Mutations in a minibinder against the Bacillota DNA mismatch repair protein MutT

Target, MutT from Bacillota: MVEYTICFLKKGDKILLLNREKPQWMGAWNGVGGKIEHSETPLVGALREIKEETGIYLQDITYKGKITWTDGITNFGCMYAFIAELPESYPYVTPIKIAEGILDWKDLTWILHPQNVGIADLKYYLPKMLDESTNYEYIFTYKDSELIDMTSIPLVQTFTV

Starting binder: SVAQVLKGFVENGRDAMAKFMIRIMFGDGESAEDVEREVNEDDDVPDETKKRIIQLAYEYAAE

A model of the two together, with the target as the first chain:
Amino acid sequence: MVEYTICFLKKGDKILLLNREKPQWMGAWNGVGGKIEHSETPLVGALREIKEETGIYLQDITYKGKITWTDGITNFGCMYAFIAELPESYPYVTPIKIAEGILDWKDLTWILHPQNVGIADLKYYLPKMLDESTNYEYIFTYKDSELIDMTSIPLVQTFTV
Amino acid sequence: SVAQVLKGFVENGRDAMAKFMIRIMFGDGESAEDVEREVNEDDDVPDETKKRIIQLAYEYAAE
Repeated sequence: MVEYTICFLKKGDKILLLNREKPQWMGAWNGVGGKIEHSETPLVGALREIKEETGIYLQDITYKGKITWTDGITNFGCMYAFIAELPESYPYVTPIKIAEGILDWKDLTWILHPQNVGIADLKYYLPKMLDESTNYEYIFTYKDSELIDMTSIPLVQTFTV
Repeated sequence: SVAQVLKGFVENGRDAMAKFMIRIMFGDGESAEDVEREVNEDDDVPDETKKRIIQLAYEYAAE
């Protein structure tokens, strides 16, 4: 299974998104992040990707759950999701051109707009991550490269003593 | 590993899923050369399967 991170840096009603200079299909997830490197925890990998892509140094970010990609038989990849709350006045002027593409602050209303049909998976989980205290595993099922199902399962920590 | 995921798709005749995974990797900034390196570093991938994965990666890169 291939493991990635994604982080949504939030400033008021805006999220910092990365428009990657690859084919415009949603394989480029729109949050900052990337592949977890050998021996990294998801948190360490997320913080490294934020620093590398944006130059923003953060010490605290909030884990909000996991997106799992499956074909119904095999889980072939996943993404550990984080939210970072920044002060509304945070001095980070966009757009910014980086090696991976263009960073820009985007309004939540634009991100979640019904006409924004190319990011249906983001629309499914981002509101829950922002508004709910419960963390979920979001299971996205693909058939012949098409998304055919989206479900969520509460992540529950249980101790047996 | 990514090599084992791609092997599984190709060996089961699921090239469309293999291409989809390669597309995800390219969206993260990886290249066809990165895919080739990762596949060639994995000793458990048969040579004919390696060839097919590498072909898919370079075909996608040329699109």

All structures and changes in binding were computed predictions, and none was measured in the laboratory.

1. As far as binding the target went, F20L was predicted to be beneficial. In binder helix 2, leucine kept the phenylalanine's contacts with target F76, Y142 and S145. Elsewhere, binder V5 reached target V2, binder F26 reached target W25, and the binder's D28 backbone hydrogen-bonded to target R20, while binder M17 left target D144. The smaller side chain may have let the helix settle differently. This variant became the template for subsequent mutations.

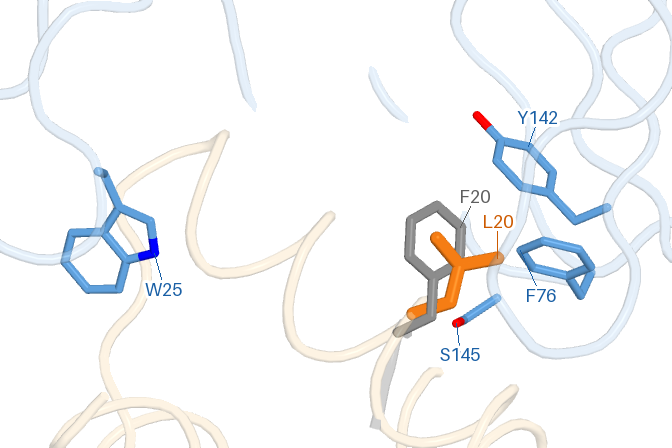
F20L beside target W25, F76, Y142 and S145, with the old side chain gray, the new one orange and target residues blue. Only one of the repeated predictions is pictured each time, with dashes for its possible hydrogen bonds; the text counts only contacts that most of the models share.

2. Against the template, I24L with F26L was predicted to give a much poorer binder. In helix 2, residue 24 kept target W69 but exchanged target Y4 for F76, while residue 26 only grazed target W25, its former partner. Binder M21 also lost target V2 and Y4. Hydrophobicity alone apparently did not preserve the fit, though neither mutation could be blamed separately.

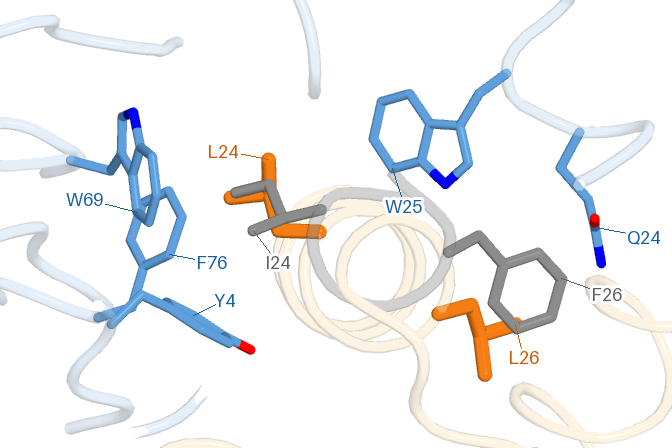
I24L and F26L with target Y4, Q24, W25, W69 and F76.

3. Calculations indicated that V2A with F26V was neutral toward complex formation. Alanine in the binder's N-terminal loop retained little contact with target V2, and residue 26 shifted from target W25 to K22. Neither original contact seemed essential, and the template was kept.

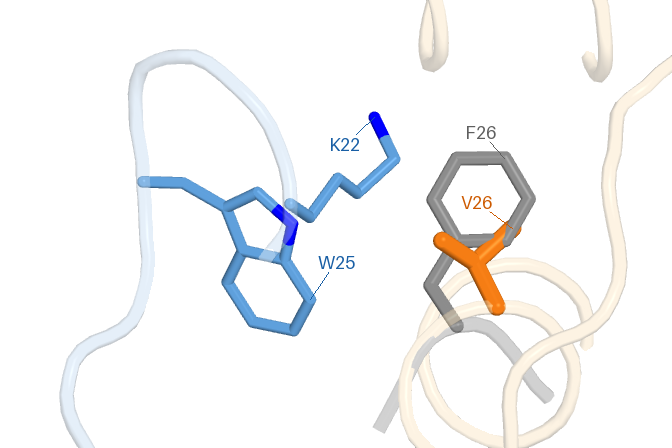
F26V with target K22 and W25.

4. For the variant carrying M17W and F26V, predicted binding deteriorated sharply. Binder M17, in helix 2, had lain against target F76 and Y142, but the variant could not be placed reliably. Since F26V had been tolerated in variant 3, the bulky tryptophan was the likelier cause.

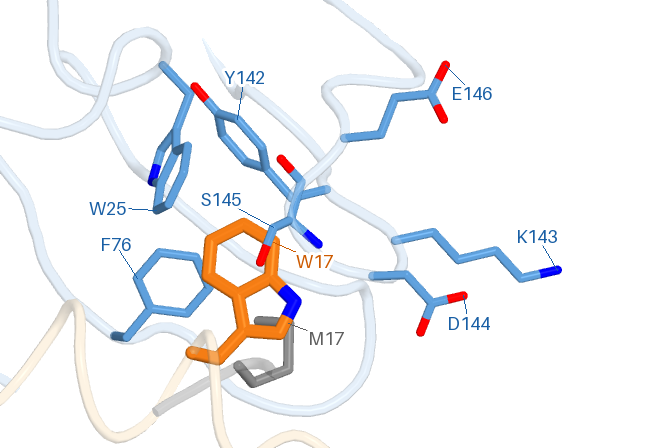
M17W with target residues including F76, Y142 and D144.

5. The G27W variant's modelled affinity was lower than the template's. The backbone of this helix 2 glycine had hydrogen-bonded to target R20, whereas tryptophan lay against target N30 and A120. Binder M17, I24 and D28 lost target Y142, Y4 and G34, respectively, suggesting that accommodating the ring displaced the helix.

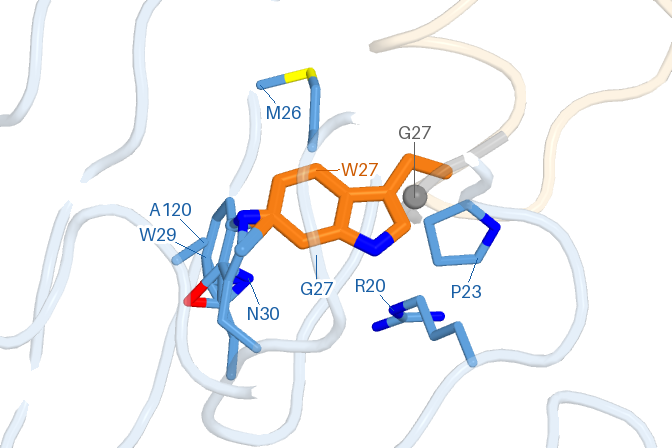
G27W with target residues including R20, N30 and A120.

6. For binding, R14D with D28E was predicted to be severely detrimental. Binder loop residue R14 had formed a salt bridge with target D71, and D28, in helix 2, had engaged target Y4, R20, G34 and K35. No dependable arrangement emerged for the variant. Repulsion between binder D14 and target D71 was plausible, but its effect could not be separated from that of D28E.

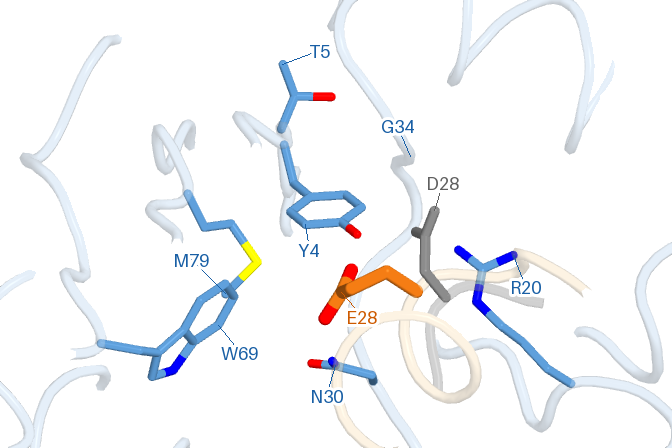
D28E with target residues including Y4, R20 and G34.

7. Relative to the template, M17N was expected to leave a far weaker binder. The position of the asparagine at the interface remained uncertain, but a short, polar amide presumably could not replace the flexible, nonpolar methionine against the rings of target F76 and Y142.

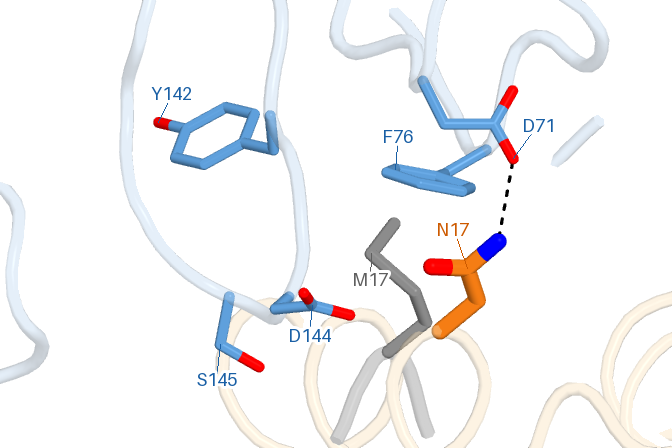
M17N with target D71, F76, Y142, D144 and S145.

8. By calculation, V2Y with V5F strongly disfavored complex formation. Both binder valines, in the N-terminal loop and helix 1, had touched target V2. Two aromatic rings may have crowded this region, although the modelled complex was too uncertain to show it.

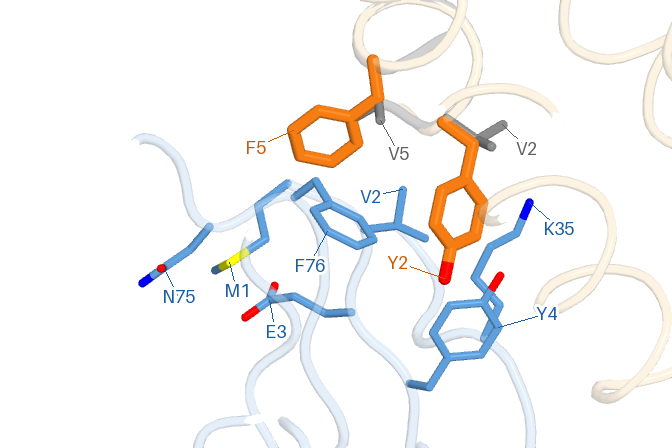
V2Y and V5F, laid onto the template's pose, with target residues including M1, V2, Y4 and F76.

9. With M21F, D28F and E30D together, predicted binding improved. In helix 2, F28 gave up the aspartate's hydrogen bonds, kept target Y4 and G34, and added target G33, W69 and M79, a largely nonpolar surface that plausibly suited a ring. Binder F21 kept target V2 and F76 but lost Y4. The shorter loop residue D30 lost a hydrogen bond to target Y4 and a salt bridge with target K35. This comparison isolated no single mutation, and all three entered the template.

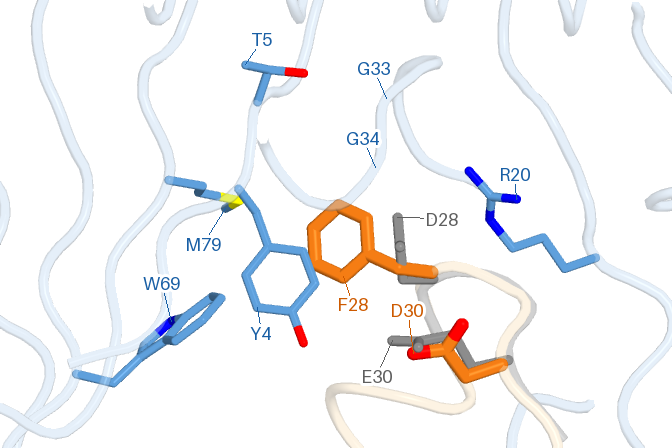
D28F and E30D with target residues including Y4, G33, G34, W69 and M79.

10. In terms of binding, Y60F was predicted to be neutral. This helix 4 residue lost its backbone hydrogen bond to target Q24 but still rested against that residue and added target W25. The tyrosine hydroxyl appeared dispensable, and the template stood.

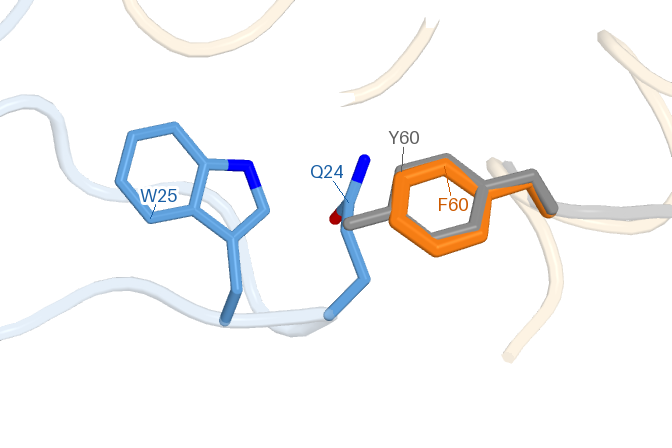
Y60F with target Q24 and W25.

11. Against the template, V2Q with Y60N was predicted to leave binding essentially unchanged. Binder Q2 kept target V2, reached target K35 and hydrogen-bonded to target Y4, while binder N60 scarcely met target Q24. A gain may have offset a loss, or both may have mattered little. Neither mutation was retained.

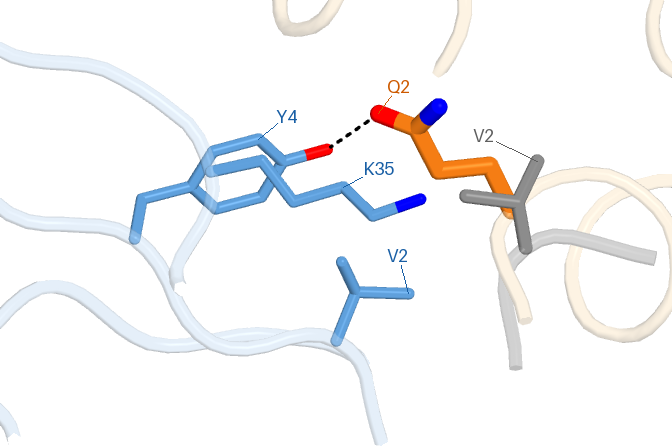
V2Q with target V2, Y4 and K35.

12. Calculations indicated that S31T neither favored nor disfavored the complex. The binder's loop serine had only brushed target K22, and threonine made no lasting contact, as befitted a peripheral position. Binder F26 lost target Q24 without evident cost. The template was unchanged.

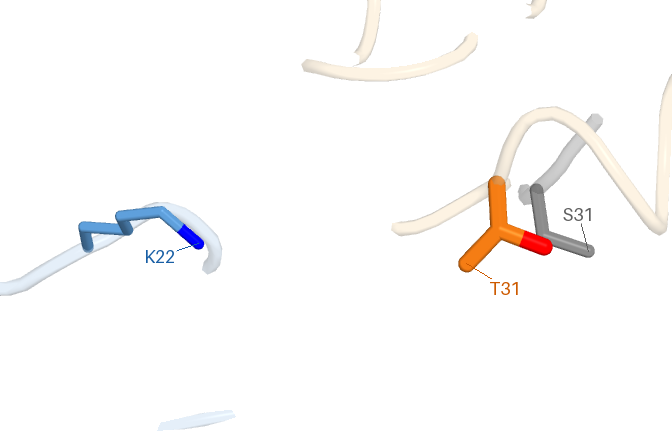
S31T with target K22.

13. For the I24K variant, binding was expected to persist at about the same level. Lysine kept the contact with target W69 and both touched and hydrogen-bonded to target Y142. Its methylene chain probably stood in for isoleucine while its amino group found a polar partner. The template retained isoleucine.

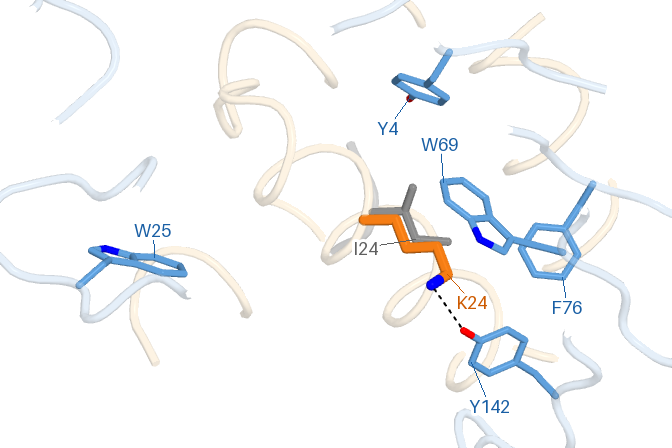
I24K with target Y4, W25, W69, F76 and Y142.

14. The computed affinity of the variant with V5Y and F21L roughly matched the template's. Binder Y5 met target M1, T74 and F76 and hydrogen-bonded to the M1 backbone, where valine had made only glancing contacts. Binder L21 largely withdrew from target V2 and F76. The effects may have cancelled, and neither mutation was carried forward.

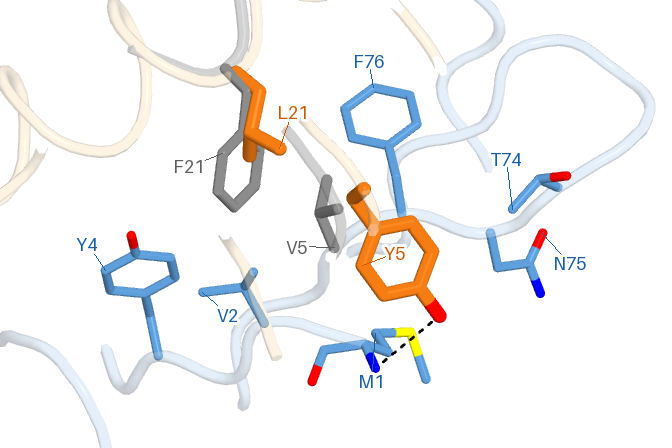
V5Y and F21L with target residues including M1, V2, T74 and F76.

15. As for binding, F9N was predicted to be highly detrimental. The helix 1 phenylalanine had rested on target F76, whereas asparagine found no stable partner. Binder R14 also lost its salt bridge with target D71, and binder F26 left target Q24. The ring therefore seemed both to cover a nonpolar patch and to help position the following loop.

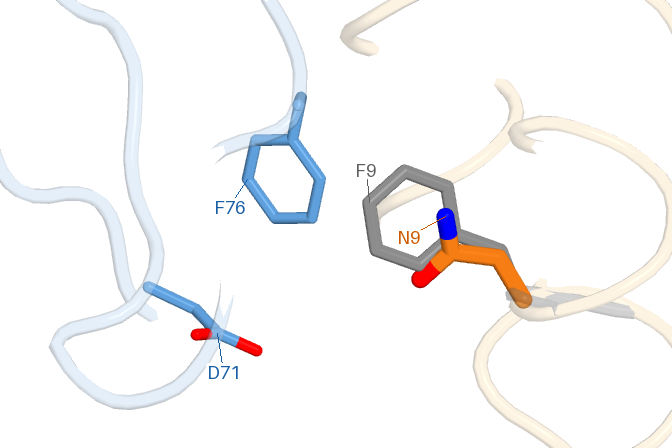
F9N with target D71 and F76.

16. Compared with the template, R23Y with M25G was predicted to make a poorer binder. In helix 2, Y23 kept target W25, added a backbone hydrogen bond to it and reached target Q24. Residue 25 still only skirted target Y4, and binder D30 gained a salt bridge with target K35. These contacts did not explain the decline, though glycine may have destabilized the helix.

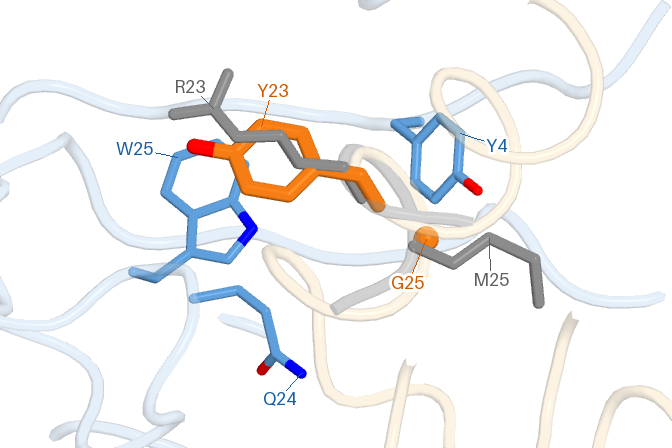
R23Y and M25G with target Y4, Q24 and W25.

17. In the calculations, V2W disfavored complex formation. Tryptophan kept target V2 and added target K35, so no lost contact accounted for the result. Alanine and glutamine had been tolerated here in paired mutations, while the pair containing tyrosine had fared badly, suggesting that this binder position accommodated large rings poorly.

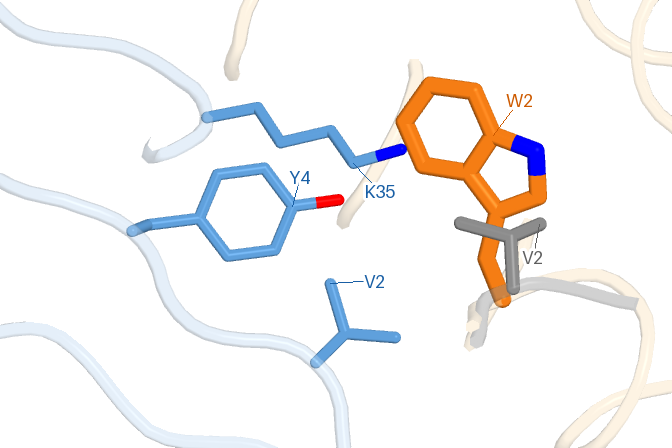
V2W with target V2, Y4 and K35.

18. For the variant with F21M and D30E, predicted binding improved. Binder E30 recovered the hydrogen bond to target Y4 and the salt bridge with target K35, presumably through its longer reach. Binder M21 kept target F76 but left target V2, which binder M25 now touched. Binder V5 and I24 gained target F76, while binder F28 lost target G33 and G34. Both reversions entered the template, their separate shares unknown. It now differed from variant 1 only by D28F, isolating that mutation as favorable in the predictions.

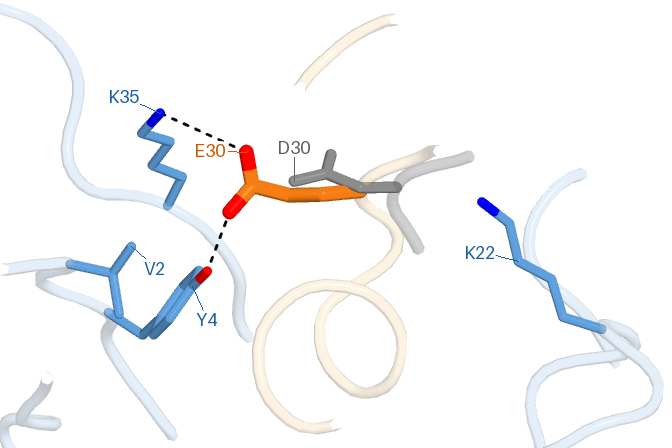
D30E with target V2, Y4, K22 and K35.

19. With N12D, M21L and M25Q, modelled affinity was lower than the template's. Binder residue 12, in helix 1, made no persistent contact in either form. Binder L21 moved from target F76 to V2, and binder V5 and I24 also lost F76. Binder Q25 left target V2 and hydrogen-bonded to target Y4, while binder E30 lost its own bond to that tyrosine. Uncovering target F76 or competing for Y4 could each have contributed.

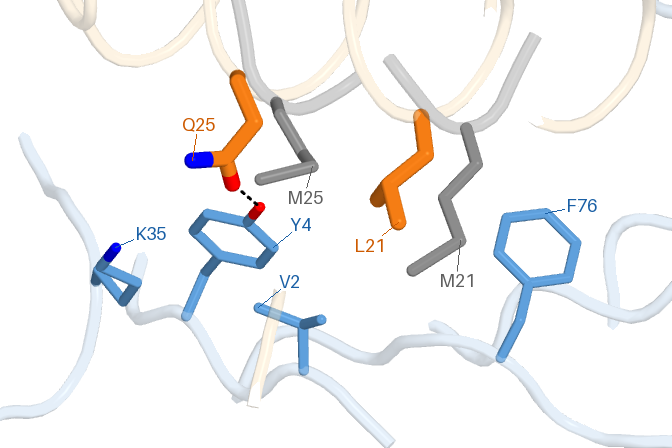
M21L and M25Q with target V2, Y4, K35 and F76.

The best design was variant 18, which differed from the start only by F20L and D28F. It was predicted to bind far better than the start, with a confidently modelled interface.

Final binder: SVAQVLKGFVENGRDAMAKLMIRIMFGFGESAEDVEREVNEDDDVPDETKKRIIQLAYEYAAE

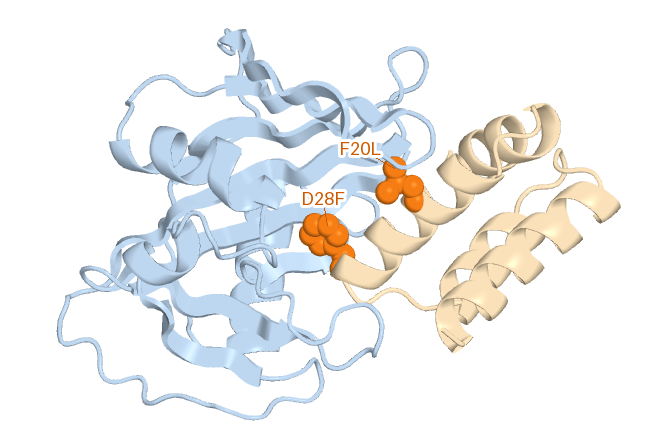
The whole final complex, with the target pale blue, the binder pale orange and the side chains changed by F20L and D28F as orange spheres.

The predictions favored a largely nonpolar face on binder helix 2. Methionine at 17 and leucine at 20 covered target F76 and Y142, and phenylalanine at 28 lay against target Y4, W69 and M79. Binder M21 and I24, with V5 and the aromatic F9 from helix 1, completed the cluster around target F76. Complementary charges accompanied this core, pairing binder R14 with target D71 and binder E30 and E38 with target K35. Glycine at 27 allowed a backbone hydrogen bond to target R20.

The predictions argued against asparagine at binder positions 9 and 17 and tryptophan at 2 and 27. Tryptophan at 17, charge reversal at 14 and glycine or glutamine at 25 were also suspect, although each was tested only alongside other mutations. Binder positions 31 and 60 tolerated the substitutions tried, and position 24 accepted lysine, but none of these brought a predicted gain.